# A Minibinder at the Surface of an Octanoyltransferase

The starting design was a 77-residue minibinder that laid a helix and a short strand against an octanoyltransferase from Candidatus Kryptonia.

Target sequence, possibly a single domain of the enzyme: MRAILIDIPGLSEFEDVWRLQSLIHKFRVDGKIDDVLIFTEHKHVYTIGKAGDENDFKVGENFLLEVGAKVFKIDRGGKITYHGPGQIVCYPIFKLDEISLDIHSYLRALEEVIIRTLDDYGIRSHRRNGLTGVWVGERKIASIGIKVSHWVTMHGFALNVNTDLRYFDFIFPCGLKDVEMTSMRKILGFDVCLDEVKKKLIAEFEDVFGIEFSGEVNSLKEGLNFLK

Starting design: MTEEELKNRKKYRKQLKKLLKELLKNIDDGEKNDEIYYEVFKIVMKIPNLDFIFEFSSDNARLSMIEFLEDVIEILQ

Predicted complex (target, then binder):
């Protein structure tokens, strides 16, 4: 399959990248653009999916202001999660019917990309039956949340590389009792280069999905202008 | 839509309703739930021009799948 890579450097505002995703999704549905793979890292943000609400927080509104995090109700499944510095966020915008990939196989392919990337760091990770995401022991290292409309995907996964895991302590675990999060930094005992992890993730996307990148964009602004 | 496509949509709707009943009964067996999810998406892939929205979170996979099944069954009505 051919795809465009959008690798957004630095910390992005969630709402700006959400707008970019929405525009790309619309263009892809209309057949005006190839598939797109977005990598980003967000400023502190909590996102609440379709099944969640403000009761997903353990803390009140005043505390959110104190930690400087924004909150958005969004169109993915599930309840609340956290994004912030040290977490690689990946948004594939793929038209699955054109690549003959069903949604279950797509979710398993995302897990495979992450598992192979972690293996390169000596981190043994796995899937759990009946669940989605990537786990190390009993702890979750990557969360997956998507929307599919007209066979085109939105949202994707978040991999905890150097993530400050304390930000997960402010929310109620979604549907499962006491799900703990982990990160590459917590497992390895030192900070990990995000750019190196991204390069390995990109390489595993090429291998697992059979991607041939037809172009690369290295800013949000250029990503938005590409759609003009 | 062809006459055959309409006939198949009725068949697939019945199959999906059966899978929803099985999923609703099976709370704790993750391996069985994965088998149900696989069958659901295998059926969905066979339905041409299905205008669905699938919304999923790894933190609430079973609920996401129940909601999806309910939505697709309604669309096929």
């Amino acid at each position: 399959m051919r795809a465009i890579l959008i690798d957004i450097p630095g910390l992005s505002e969630f709402e700006d990248v959400w707008r970019l995703q929405s525009l790309i999704h619309k263009f892809r549905v209309d057949g005006k653009i190839d598939d797109v793979l977005i990598f980003t890292e967000h400023k502190h943000v909590y996102t609440i999916g379709k099944a969640g609400d403000e009761n997903d927080f353990k803390v009140g509104e005043n505390f959110l202001l104190e930690v400087g995090a924004k909150v958005f109700k969004i169109d993915r499944g599930g309840k609340i999660t956290y994004h912030g510095p040290g977490q690689i966020v990946c948004y594939p915008i793929f038209k699955l019917d054109e690549i003959s990939l069903d949604i279950h196989s797509y979710l398993r392919a995302l897990e495979e990309v992450i598992i192979r990337t972690l293996d390169d760091y000596g981190i043994r990770s796995h899937r759990r039956n009946g669940l989605t995401g990537v786990w190390v022991g009993e702890r979750k290292i990557a969360s997956i949340g998507i929307k599919v409309s007209h066979w085109v995907t939105m949202h994707g996964f978040a991999l905890n590389v150097n993530t400050d895991l304390r930000y997960f302590d402010f929310i109620f675990p979604c549907g499962l009792k006491d799900v703990e999060m982990t990160s590459m930094r917590k497992i390895l005992g030192f900070d990990v280069c995000l750019d190196e992890v991204k390069k390995k993730l990109i390489a595993e996307f090429e291998d697992v999905f059979g991607i041939e990148f037809s172009g690369e964009v290295n800013s949000l602004k250029e990503g938005l202008n590409f759609l003009k | 839509m062809t006459e055959e496509e309409l006939k198949n949509r009725k068949k697939y709707r019945k199959q999906l309703k059966k899978l929803l009943k099985e999923l609703l009964k099976n709370i704790d067996d993750g391996e069985k739930n994965d088998e149900i999810y696989y069958e659901v998406f295998k059926i969905v892939m066979k339905i041409p021009n299905l205008d669905f929205i699938f919304e999923f979170s790894s933190d609430n996979a079973r609920l996401s799948m129940i909601e999806f099944l309910e939505d697709v069954i309604e669309i096929l009505q």

All structures and outcomes described here were computed, not measured.

The binder's strand paired with a target strand through backbone hydrogen bonds from Phe54 and Phe56 to target Val148 and Ile146. Its second helix lay across target Ile103, His104 and Trp151, while the loop after its strand approached target Lys140. Each mutant was made from the best design so far, the incumbent, and compared with it.

## 1. Phe56Trp

The binder was changed by Phe56Trp, at a strand residue that rested against target Leu107, Thr132 and Ile146. What followed for predicted binding was impairment, and the starting design stayed.

Tryptophan kept those contacts and added a hydrogen bond to target Thr132, so the contacts did not explain the loss. The larger ring may have fitted less comfortably.

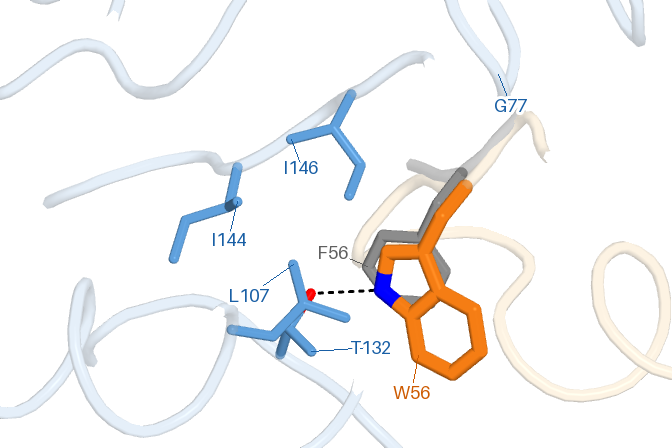
Phe56Trp beside target Leu107, Thr132 and Ile146, with the old side chain gray, the new one orange and target residues blue. In every panel, a dashed line is a polar contact in that particular model; the text follows the consensus of the predictions, so the two can differ.

## 2. Ser58Asn

Binder Ser58, in the loop after the strand, touched target Thr132 and hydrogen-bonded to target Lys140 and the backbone of Ile144. Were the binder to take on Ser58Asn, the predicted result would be a large loss of binding.

The mutant could not be placed reliably on the target and was dropped. Asparagine possibly added bulk to a close polar site without a compensating attraction.

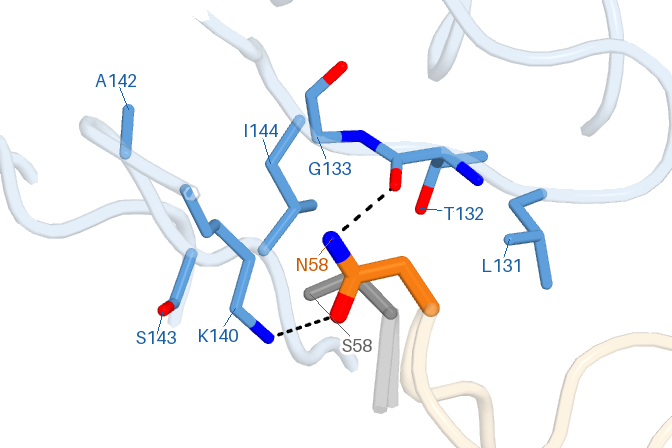
Ser58Asn near target Thr132, Lys140 and Ile144.

## 3. Asp34Ser + Phe52Leu

The binder was altered by Asp34Ser + Phe52Leu. Its helical Asp34 had formed a salt bridge with target Arg108, and its loop residue Phe52 had leaned on target Ile103 and Trp151. The modelled grip was greatly loosened.

No dependable bound structure emerged, and neither mutation was kept. The loss of the charge, the ring or both could have been responsible.

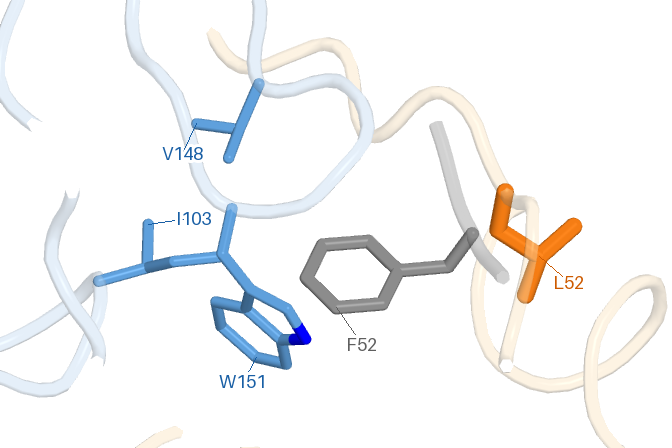
Phe52Leu with target Ile103, Val148 and Trp151.

## 4. Tyr37His + Phe52Ile

Tyr37His + Phe52Ile replaced a helix residue touching target Gly130 and again removed the ring beside target Ile103 and Trp151. The mutant's affinity was estimated to be far lower than the incumbent's.

Its placement was too uncertain for contacts to be read, and the two effects could not be separated. The starting design remained.

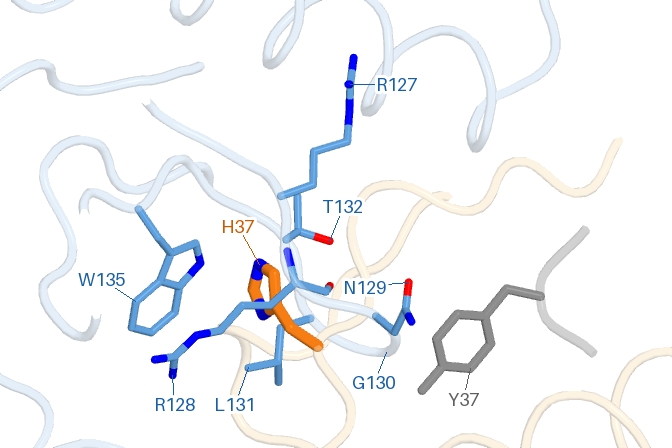
Tyr37His, with the mutant laid onto the earlier design's pose, near target Asn129, Gly130 and Leu131.

## 5. Ser58Asp

Ser58Asp put a carboxylate in place of the hydroxyl that had hydrogen-bonded to target Lys140. The prediction was greatly enhanced binding, and this mutant became the incumbent.

Asp58 formed a salt bridge with target Lys140, kept the hydrogen bonds to Ile144 and reached Ser143. Binder Asp59 gave up its own bridge to that lysine and bonded to the backbone of target Lys79, while binder Tyr38 met target His104. Position 58 was probably the better place from which to offer the lysine a negative charge.

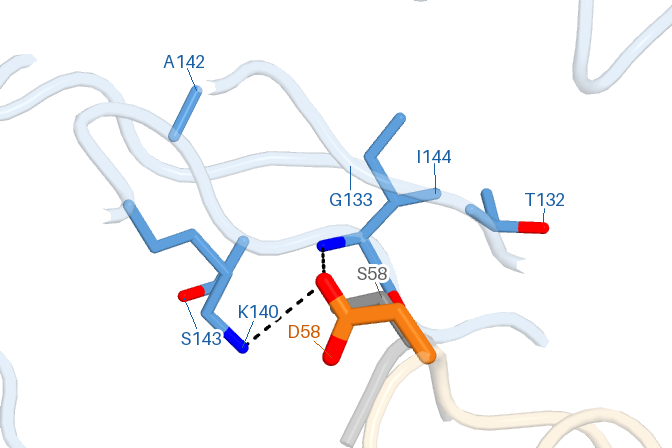
Ser58Asp among target Thr132, Lys140, Ser143 and Ile144.

## 6. Ile53Glu

Binder Ile53, just before the strand, lay against target Lys147. Computed affinity following Ile53Glu turned out lower, and isoleucine was retained.

Glutamate made a salt bridge with the lysine, but binder Phe54, Ser57 and Asp58 lost contact with target Ile146, Gly77 and Ser143, respectively. An ion pair must repay the cost of shedding water, and this one may not have made up for the altered packing.

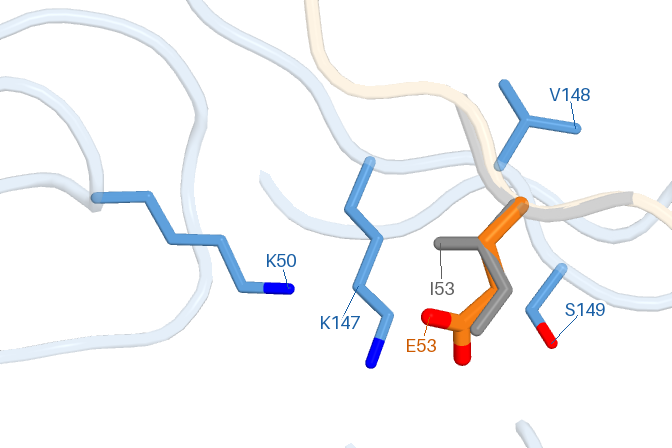
Ile53Glu beside target Lys50, Lys147 and Ser149.

## 7. Phe41Leu + Asp59Tyr

The binder was changed by Phe41Leu + Asp59Tyr. Its helical Phe41 had covered target Asp102, Ile103 and His104, and its Asp59 had touched target Cys174 and bonded to the Lys79 backbone. Severe impairment of predicted binding followed.

The mutant had no trustworthy position on the target and was set aside. Losing a flat ring from the helix or crowding the loop might each have contributed.

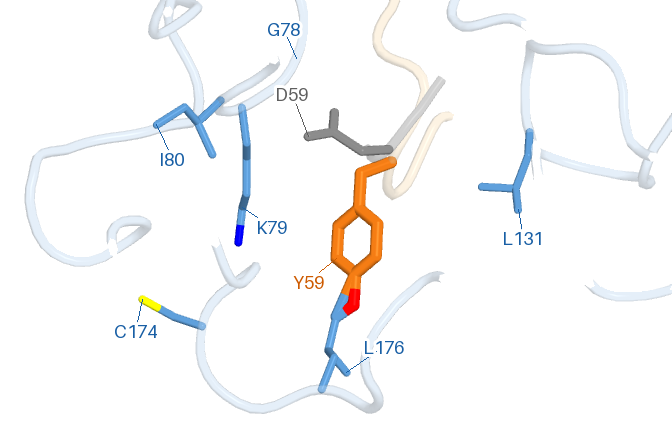
Asp59Tyr near target Gly78, Lys79 and Cys174.

## 8. Phe54Ala + Asp59Trp

Binder Phe54 nestled among target Ile103, Ile146 and Val148, while Asp59 adjoined target Lys79 and Cys174. With Phe54Ala + Asp59Trp, the expected result was a large loss of binding, so the incumbent stood.

Ala54 preserved the backbone hydrogen bond to target Val148 but none of the hydrophobic packing. Trp59 still touched target Cys174 but lost the bond to Lys79. The vacated hydrophobic patch was a plausible cause, though not an isolated one.

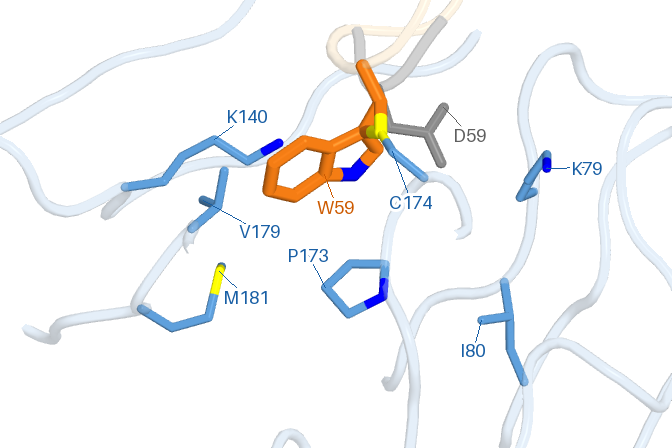
Asp59Trp near target Lys79, Lys140 and Cys174.

## 9. Phe41Ile + Glu55Gly

Phe41Ile + Glu55Gly altered the binder's ring over target Asp102, Ile103 and His104 and the strand residue that formed a salt bridge with target Lys50. The predicted grip was thereby much weakened, and both mutations were discarded.

No reliable complex was obtained. Glycine removes the charge and makes a strand more flexible, and branched isoleucine is a poor mimic of a flat ring, so either could have mattered.

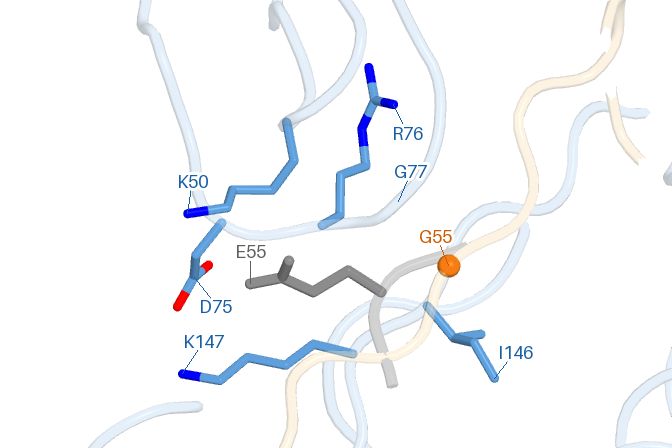
Glu55Gly with target Lys50, Arg76 and Gly77.

## 10. Tyr38Phe + Phe54Leu

Tyr38Phe + Phe54Leu took the hydroxyl from a helix residue touching target His104 and shrank the side chain among target Ile103, Ile146 and Val148. Affinity was estimated to be far below the incumbent's, and the pair was not kept.

Phe38 still met target His104. Leu54 held its backbone bond, but its side chain reached only target Ile103. Thinner packing at position 54 seemed the likelier cause, although the lost hydroxyl could not be excluded.

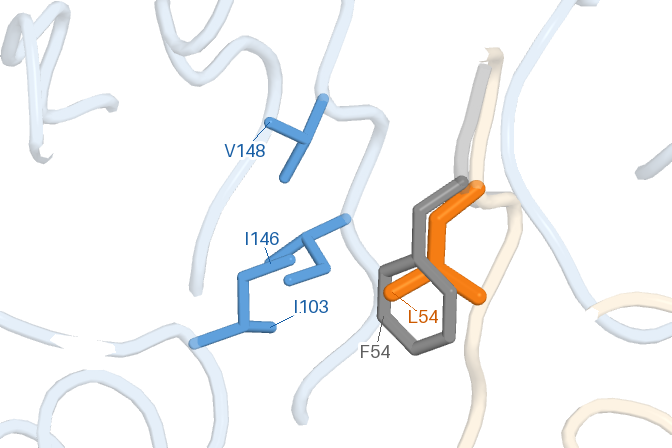
Phe54Leu against target Ile103, Ile146 and Val148.

## 11. Phe52Val

Phe52Val changed the binder residue resting on target Ile103 and Trp151, this time with no accompanying mutation. The prediction was sharply reduced binding, and phenylalanine stayed.

Valine lost both partners and only grazed target Val148, Ser149 and His150. A new hydrogen bond from binder Asp51 to target His150 did not compensate. The site appeared to need the reach of an aromatic ring, consistent with the double mutants carrying leucine or isoleucine here.

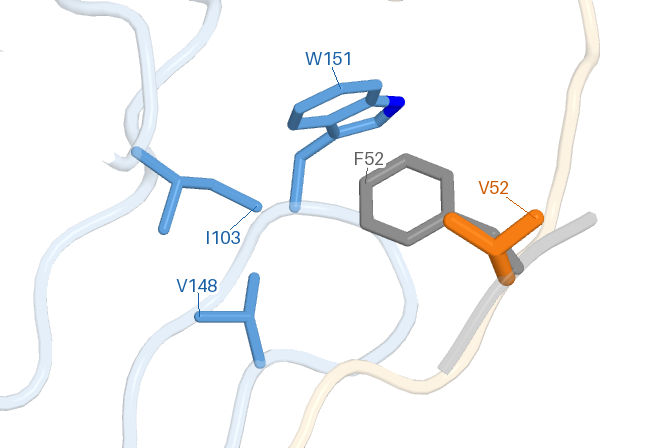
Phe52Val with target Ile103, Val148 and Trp151.

## 12. Met45Arg

Binder Met45 extended from the helix to target Ser100, Leu101, Asp102 and Trp151. Modelled affinity following Met45Arg turned out lower, leaving the incumbent in place.

Arginine touched only target Ser100 and formed no salt bridge despite the nearby aspartates. Flexible, nonpolar methionine probably settled against this surface more readily than a charged side chain could.

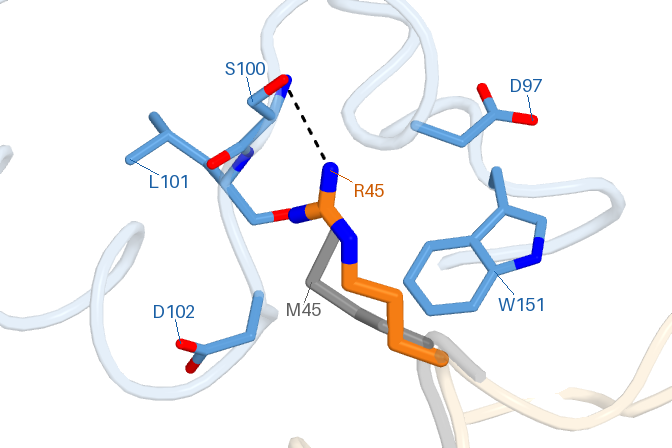
Met45Arg near target Asp97, Ser100, Asp102 and Trp151.

## 13. Phe41His

The binder was changed by Phe41His, where its helix crossed target Asp102, Ile103 and His104. What followed for predicted binding was enhancement, and the new incumbent carried Phe41His + Ser58Asp.

Histidine touched the same three residues, so the contacts offered no clear explanation. It may have suited this partly polar patch by adding polarity while keeping a flat ring, which the leucine and isoleucine tried earlier lacked.

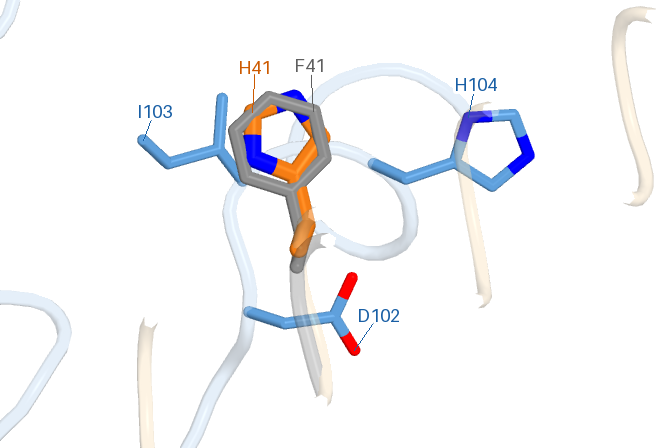
Phe41His over target Asp102, Ile103 and His104.

## 14. Phe56Gly

In this incumbent, binder Phe56 lay against target Leu107 and Thr132. Were the binder to take on Phe56Gly, the computed result would be a loss of binding.

Glycine maintained the backbone bond to target Ile146 but gave up the side-chain packing, and it was not adopted. Together with the tryptophan mutant, this suggested a space about the size of phenylalanine.

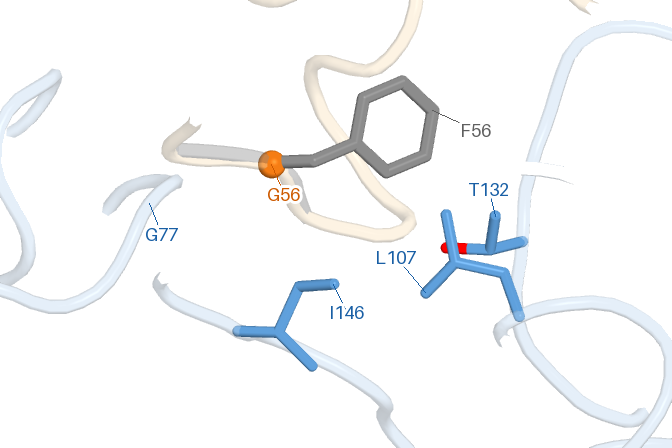
Phe56Gly beside target Leu107, Thr132 and Ile146.

## 15. Asp58Asn

The binder was altered by Asp58Asn, which neutralized the partner of target Lys140 with little change in shape. Its predicted grip was thereby greatly loosened, and aspartate was kept.

Asparagine hydrogen-bonded to the backbone of target Thr132 and retained the main-chain pairing with Ile144, but the salt bridge and the other bond to Ile144 were gone. Since asparagine had also fared worse than serine, the benefit of aspartate most likely came from its charged group rather than its size.

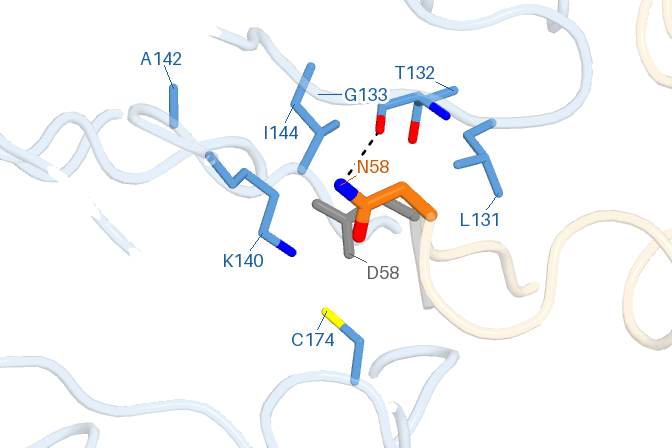
Asp58Asn among target Thr132, Lys140 and Ile144.

## 16. Tyr38Glu + Ala61Pro

Tyr38Glu + Ala61Pro changed the binder residue beside target His104 and one in the third helix that touched target Leu131. Affinity was estimated to be higher than the incumbent's, and both mutations were carried forward.

Each new residue kept its predecessor's partner, so the contacts left the gain largely unexplained. Glutamate might have complemented the histidine, or proline might have stiffened the helix close to the binding loop, but neither was tested alone.

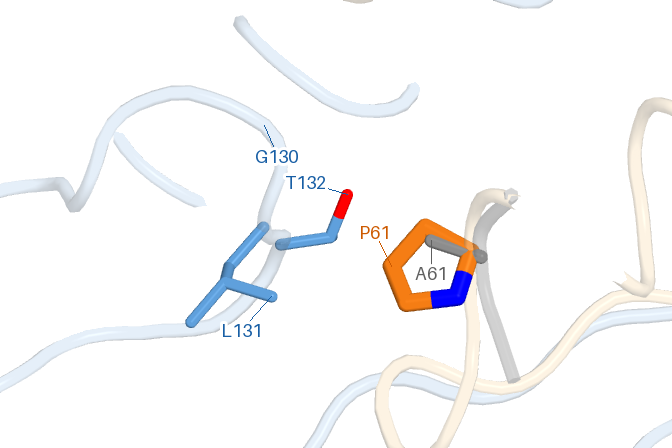
Ala61Pro near target Gly130, Leu131 and Thr132.

## 17. Pro61Tyr

Pro61Tyr put a large aromatic side chain where the binder's compact proline had met target Leu131. The prediction was greatly reduced binding, and proline stayed.

Tyrosine left target Leu131, reaching Leu107 and Thr132 and hydrogen-bonding to His104. Meanwhile binder Phe54 lost its packing against target Ile146 and Val148. The added bulk probably made new contacts at the expense of the strand's seating.

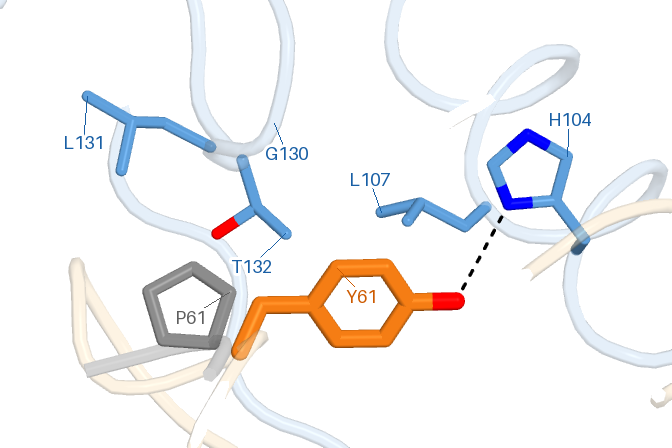
Pro61Tyr with target His104, Leu107, Leu131 and Thr132.

## What the target wanted from a binder

The best design carried Tyr38Glu + Phe41His + Ser58Asp + Ala61Pro. Its interface was modelled with confidence, and its predicted binding was far better than that of the starting design.

Final design: MTEEELKNRKKYRKQLKKLLKELLKNIDDGEKNDEIYEEVHKIVMKIPNLDFIFEFSDDNPRLSMIEFLEDVIEILQ

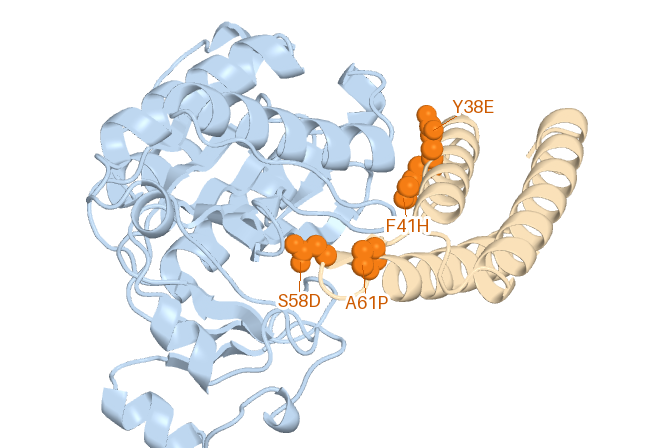
The final complex, with the target pale blue, the binder pale orange and the side chains that differ from the start shown as orange spheres.

The predictions favored a binder strand paired with target Ile146 and Val148, supported by phenylalanines at binder positions 52, 54 and 56. These rings covered the hydrophobic surface of target Ile103, Leu107, Ile146, Val148 and Trp151, although the evidence at position 54 came only from double mutants. The largest predicted gain came from aspartate at binder position 58, facing target Lys140.

On the binder's helices, the predictions favored histidine at 41, methionine at 45, and glutamate at 38 together with proline at 61. Binder Asp34 and Glu55 kept their salt bridges to target Arg108 and Lys50, and Asp59 bonded to the target's Lys79 backbone, but none of the three was tested singly.

The predictions argued against shrinking the three phenylalanines, enlarging the one at 56, placing asparagine at 58 or putting a bulky ring at 61. They also disfavored trading nonpolar packing for glutamate at 53 or arginine at 45, even with an opposite charge close by on the target.